The starting design is a 66-residue minibinder whose two helices lie across the strands and neighbouring loops of its target, the large ribosomal subunit protein bL25 from Aliivibrio salmonicida. Every structure and binding outcome here is predicted by computation, and none is measured.

The target sequence: MKFEAVVRTEQGKGASRRLRHAGKFPAIVYGGTEAPVSIELIHFDVINQMDKPEFYEAIELVIDGATVKVKPQDVQRHAFKPKVEHMDFIRI

The starting binder: SPLAQYYRRLIMRVIRQYMRAIREAEASGDVVRARALQRAFRAVVRHLYRILHEVEEEEEAEAAAQ

Here is the predicted structure of the unmutated complex.
């Protein structure tokens, strides 16, 4: 399974709130020797796949046209709504 | 807060994963890889602490306004 991702150009407390309001959520990709990448993902695309066991094994992120193989590590969910607030991925 | 705790858990996980990778590279004698891992480690930790700090500042400001 594969998801389109966009590199975030804005950081900070307001930027993350605007992302979630636009139907997206922030995530981070780390691991290996490359620098960490802060990305945004489309919430609808991801949430519909999170009930599948293969989501938790390995996925592909397309970041600026480049495919990166990653494994989801942890998910921060909203306290009161069925929403993802943050997710992190390790490069595999 | 749940969000701040998420970033604290993430920082601890990153520390563990990179420390393991650095030790493995050092044990194999791959000094170039070990140094590259140390640079990546510092970059991701710095980035995450900045985010955590901003989250905590925002939460403090909201609490003070209530």
């Amino acid at each position: 399974m594969k998801f389109e991702a966009v590199v975030r150009t804005e950081q900070g407390k307001g930027a993350s709130r605007r992302l979630r309001h636009a139907g997206k959520f922030p995530a981070i990709v780390y691991g290996g020797t490359e620098a960490p990448v802060s990305i945004e993902l489309i919430h609808f695309d991801v949430i519909n796949q999170m009930d599948k066991p293969e989501f938790y094994e390995a996925i592909e992120l397309v970041i600026d046209g480049a495919t990166v193989k990653v494994k989801p590590q942890d998910v921060q969910r909203h306290a009161f709504k069925p929403k993802v607030e943050h997710m992190d991925f390790i490069r595999i | 807060s749940p969000l701040a705790q998420y970033y604290r858990r993430l920082i601890m996980r990153v520390i563990r994963q990179y420390m393991r990778a650095i030790r493995e590279a050092e044990a194999s004698g791959d000094v170039v890889r070990a140094r590259a891992l140390q640079r990546a480690f510092r970059a991701v930790v710095r980035h995450l602490y900045r985010i955590l700090h901003e989250v905590e500042e925002e939460e403090e400001a909201e609490a003070a306004a209530q």

On the binder's first helix, Y6 rests against target residues D74, V75, Q76 and H86, L10 and V14 meet target Y30, and R13 forms salt bridges with target D74 and D88. The second helix runs from target T33, past P36 and I28, to G12 and K13. Each trial alters the current lead, the best design so far.

What happens when the binder takes L10V, R33N, A36N and E58R together? Predicted affinity decreases sharply. In the starting design, L10 sits against target Y30 and D88, A36 touches target T33, R33 only grazes it, and E58 lies against target K13. The variant cannot be placed reliably on the target, and no single change can take the blame.

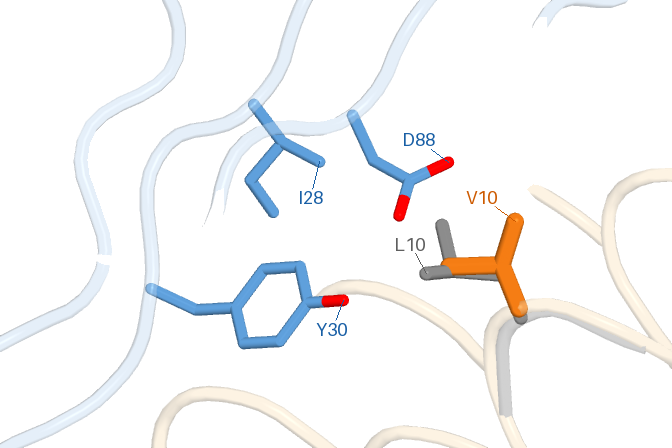
L10V near target I28, Y30 and D88, with the variant laid onto the earlier pose, the old side chain in gray, the new one in orange and target residues in blue. Throughout, dashed lines are the polar contacts of just the one model drawn; the text follows the consensus of the predictions, so the two can differ.

How does L10F fare alone? It is expected to hurt badly, and no dependable bound arrangement emerges. Phenylalanine is hydrophobic like leucine, but its ring is larger and more rigid, so it may not fit the space beside target Y30 and D88.

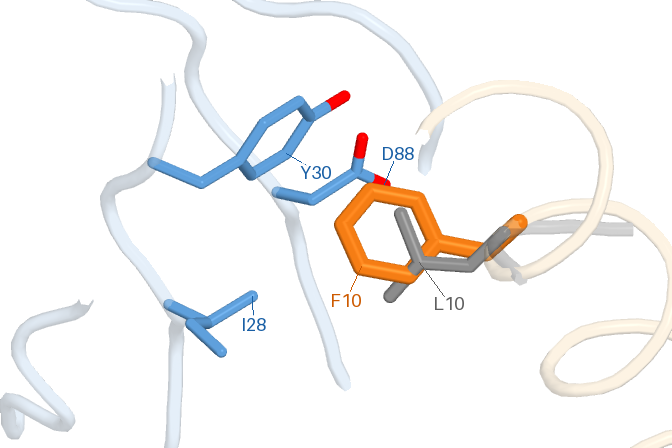
L10F overlaid on the earlier pose, with target I28, Y30 and D88.

What about V44T, on the second helix? This change is predicted to boost binding, and it enters the current lead. Threonine has nearly valine's shape, with a hydroxyl replacing a methyl, and keeps the contacts with target Y30 and P36. Binder Q17 also gains a hydrogen bond to target Y30, which may contribute.

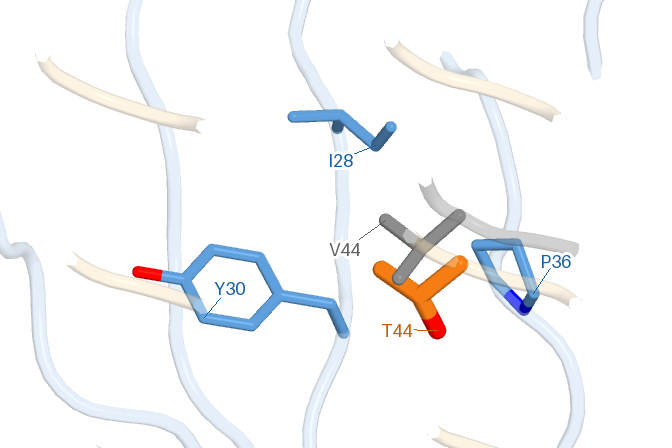
V44T beside target I28, Y30 and P36.

Does removing a charge with E54Q matter? Predicted affinity stays about level, so the change is not kept. In the current lead, E54 has no consistent partner. Glutamine hydrogen-bonds to the backbone of target Q11 and touches G12, and binder I51, V55 and E58 pick up contacts on that loop. Meanwhile, binder T44 loses touch with target Y30. Added contacts need not mean a better design.

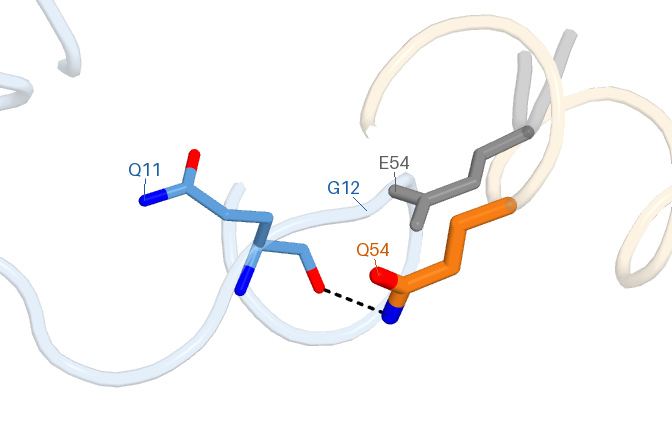
E54Q with target Q11 and G12.

And if Y6I, E54Q and E59D arrive together? The modelled interface deteriorates severely, leaving no trustworthy placement. Neither glutamate holds the target steadily in the current lead, whereas Y6 lies against target D74, Q76 and H86 and hydrogen-bonds to H86 and D88. Since E54Q alone makes little difference, losing the aromatic side chain is the likeliest cause, though this trial does not isolate it.

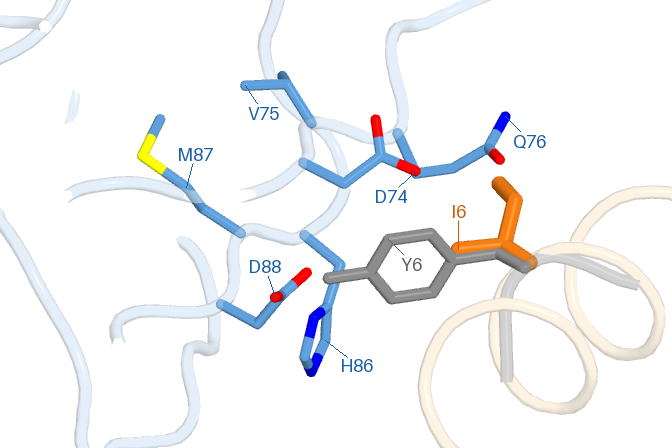
Y6I superimposed on the earlier pose, near target D74, Q76, H86 and D88.

What does R13H do? It is predicted to diminish binding greatly, with no clear docking for the variant. Arginine's long, positively charged side chain pairs with both D74 and D88 on the target. Histidine is shorter and mostly uncharged at neutral pH, so it probably cannot replace those salt bridges.

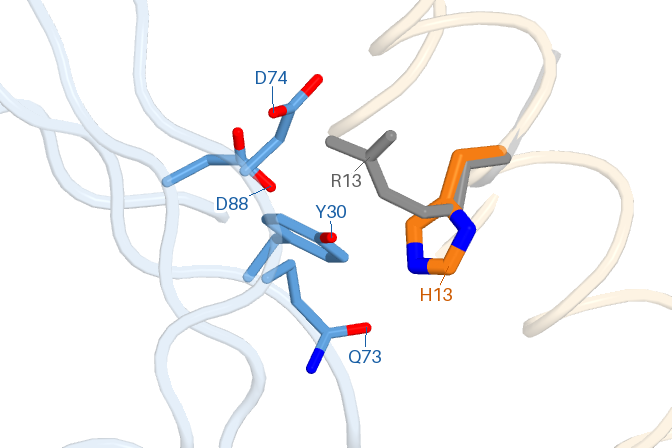
R13H laid onto the earlier pose, with target Y30, Q73, D74 and D88.

How about E58A, toward the far end of the second helix? Predicted affinity decreases steeply, and the binder's position becomes uncertain. E58 leans on target K13 and hydrogen-bonds to its backbone. Alanine's methyl group has neither the reach nor the polar atoms for that, suggesting that the glutamate anchors this end of the helix.

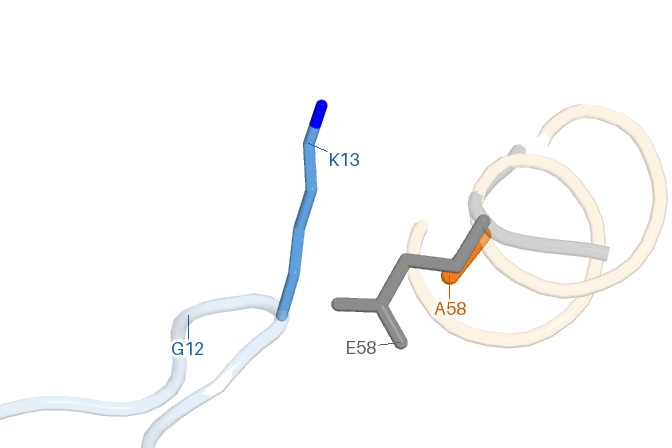
E58A overlaid on the earlier pose, beside target G12 and K13.

What comes of combining Y6W, A36R, V45L and E54Q? The modelled interface improves, and all four changes join V44T in the current lead. W6 gives up tyrosine's hydrogen bonds but spreads its larger ring over target Q76, H86 and M87. R36 touches target T33 as alanine did, L45 has no lasting target contact, and Q54 hydrogen-bonds to the backbone of target Q11.

Elsewhere, binder L3, I51 and V55 gain contacts with target K13, Q11 and G12, respectively, while binder Q17 and T44 let go of target Y30. The broader ring is a plausible contributor, but the credit belongs to the set.

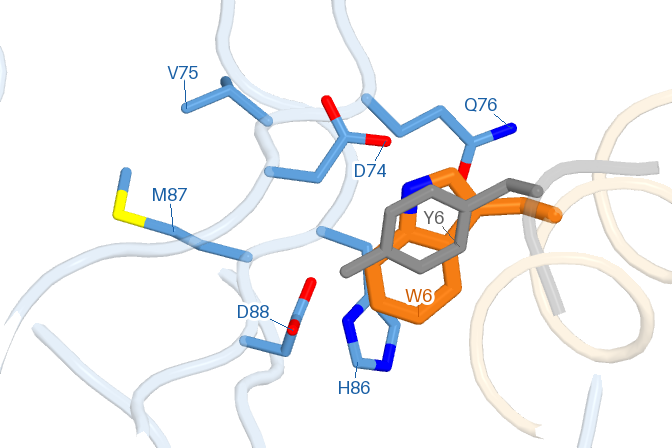
Y6W among target residues including Q76, H86, M87 and D88.

Where do Q17D, A43I, T44M and H47Y take the design? Together they are expected to hurt a great deal. In the current lead, Q17 hydrogen-bonds to target Q73 and H47 to target S38, while T44 and H47 rest on target P36 and A43 brushes it. In the variant, the binder shifts and none of the four new residues keeps a steady contact. Binder L48 also leaves target I28. Three larger side chains may crowd the area around target P36, although the shorter, charged D17 could matter too.

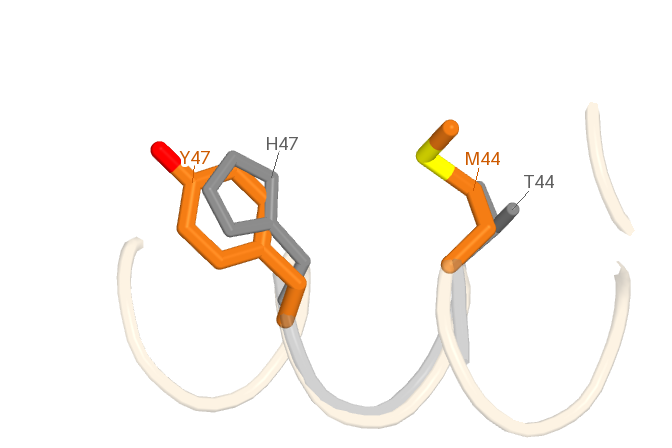
H47Y and T44M, with the old binder laid onto the new pose and no target residue close enough to draw.

Does shortening an acidic side chain with E59D make a difference? Predicted binding is essentially unchanged, and E59 stays. Aspartate forms a salt bridge with target K13, which the glutamate only skims, and binder V55 moves from target G12 to K13. Salt bridges compete with water, which may explain why this one earns so little.

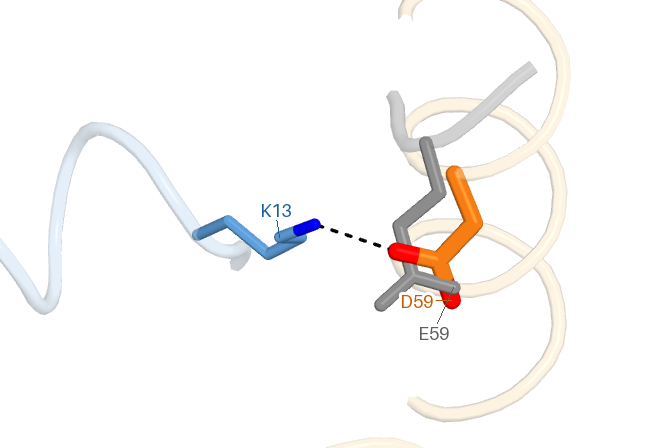
E59D next to target K13.

What is the effect of W6Q, R13S and V55H? The trio is predicted to diminish binding and is set aside. Q6 retains target Q76 but loses H86 and M87, and S13 lacks the salt bridges to target D74 and D88. Binder Q17 trades target Q73 and I90 for a hydrogen bond to Y30. H55 keeps valine's contact with target G12 and adds a hydrogen bond to the backbone of K13, apparently too little to offset the losses.

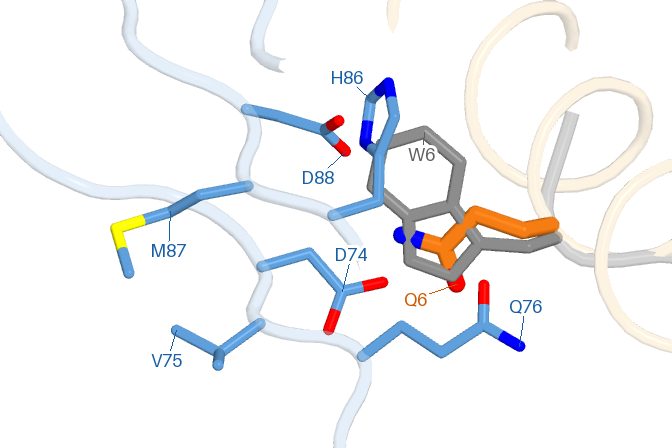
W6Q with target residues including Q76, H86 and M87.

How does the design respond to H47L alone? The modelled interface deteriorates markedly, and the binder adopts a different pose. Histidine both touches target P36 and hydrogen-bonds to target S38, whereas leucine finds no stable partner. Its side chain cannot form that bond, and tyrosine also loses contact in the earlier combination, so histidine's particular size and polarity may help position the helix.

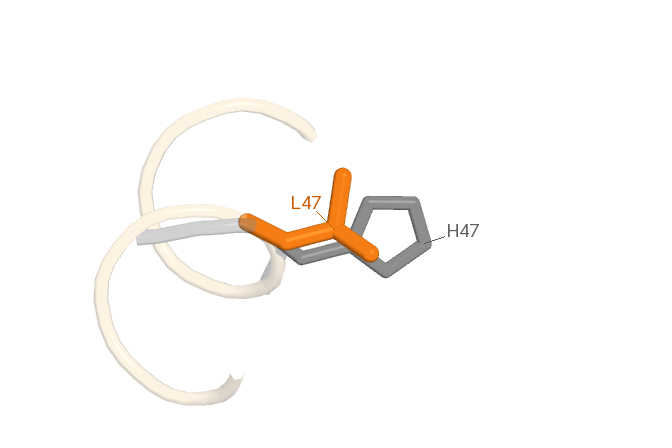
H47L, with the old binder superimposed on the new pose and no target residue near enough to show.

What follows from P2D, W6Q and T44N? Predicted affinity decreases by a wide margin. The backbone hydrogen bond from binder P2 to target Q76 disappears, Q6 again holds only target Q76, and binder Y7 loses its grip on target H86. N44 still touches target P36. The losses point toward the start of the first helix, though the three changes cannot be separated.

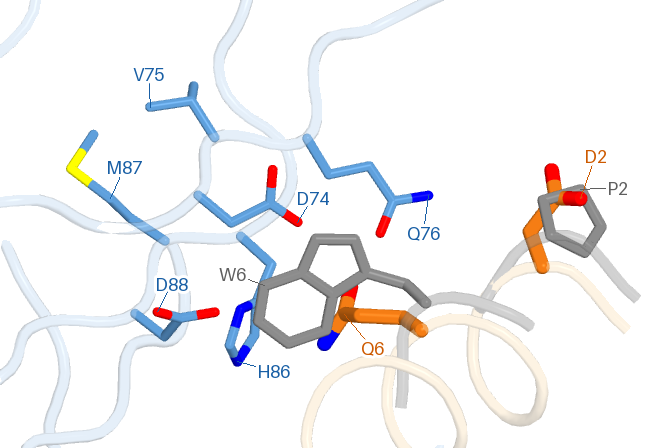
W6Q and P2D near target D74, Q76, H86 and D88.

And L48H, in the middle of the second helix? This is expected to hurt considerably, and the variant has no convincing bound structure. L48 meets target I28 in a simple hydrophobic pairing. A polar ring there probably pays a price for leaving water, with no hydrogen bond on offer from the isoleucine side chain.

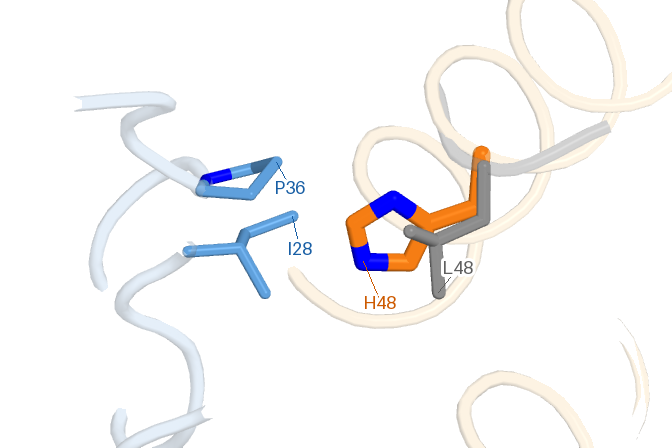
L48H laid onto the earlier pose, with target I28 and P36.

How do L3D, Y7Q and V55W play out? Predicted affinity increases, and the current lead takes all three. Where valine touches only target G12, W55 covers G12, K13 and S16. Position 3 swaps its contact with target K13 for a hydrogen bond to target Q76, despite bringing a negative charge near target E85. Q7 gives up tyrosine's hold on target H86, and binder L10 gains contact with target I28. The wider packing and new hydrogen bond may outweigh the costs, but none of these changes is tested alone.

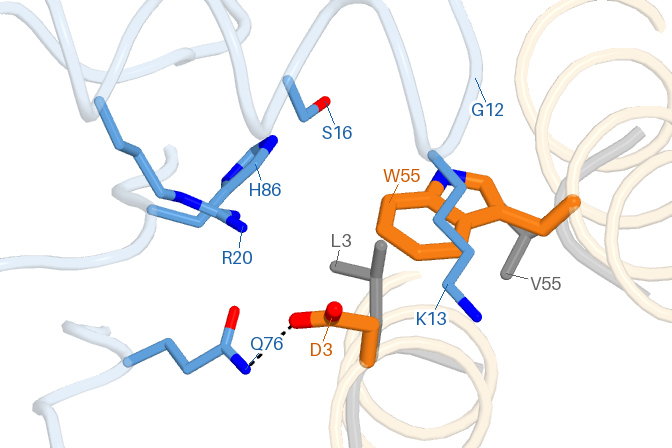
L3D and V55W with target G12, K13, S16, R20, Q76 and H86.

What does a larger side chain do in A40L? It is predicted to diminish binding substantially. Leucine keeps alanine's contact with target T33 and reaches E34, but its neighbours suffer: binder Y18 loses its hydrogen bond to the backbone of target G32, and binder L37 comes away from target G32 and T33. The extra bulk seems to prop the binder off this loop.

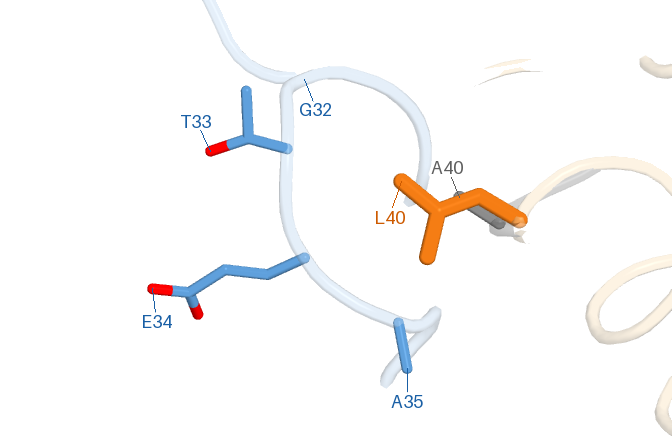
A40L beside target G32, T33, E34 and A35.

What about the polar substitution I51N? It is expected to help, and it is kept. Asparagine lies against target Q11 just as isoleucine does, while binder W6 loses contact with target M87 and D88. An amide may suit the polar glutamine better, but the contacts do not explain the gain.

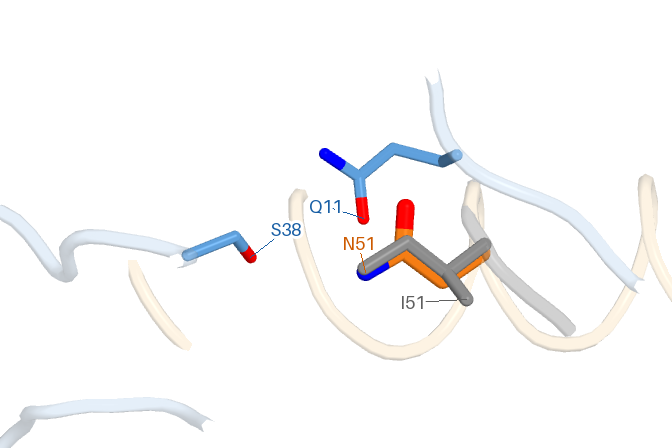
I51N with target Q11 and S38.

That variant is the best overall, with predicted binding far better than the starting design's. It carries L3D, Y6W, Y7Q, A36R, V44T, V45L, I51N, E54Q and V55W.

Its sequence: SPDAQWQRRLIMRVIRQYMRAIREAEASGDVVRARRLQRAFRATLRHLYRNLHQWEEEEEAEAAAQ

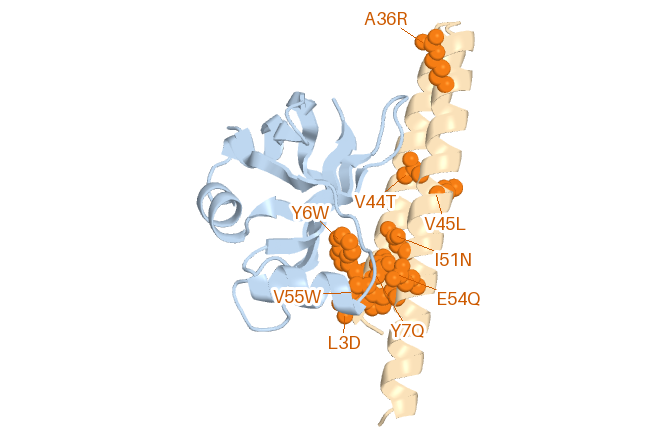
The whole final complex, with the target in pale blue, the binder in pale orange and side chains that differ from the start as orange spheres.

On the binder's first helix, the predictions favor a large aromatic residue at position 6 against target Q76 and H86, leucine at 10 beside target I28 and D88, and arginine at 13 to pair with target D74 and D88. Binder Q17 and Y18 supply hydrogen bonds to target Q73 and the backbone of G31 and G32.

On the second helix, they favor a small residue at 40 against target T33, threonine at 44 on target P36, histidine at 47 for target S38, and hydrophobic leucine at 48 on target I28. Along the target's Q11 to S16 stretch, the preferred binder residues are asparagine at 51 and a backbone-binding glutamate at 58, while glutamine at 54 and tryptophan at 55 appear in favorable combinations.

The predictions argue against extra bulk at binder positions 10 and 40, a polar ring at 48, and stripping the salt bridges or hydrogen bonds from 13, 47 or 58. Every combination that removes the aromatic ring at 6 also lowers predicted affinity, so that ring looks worth keeping.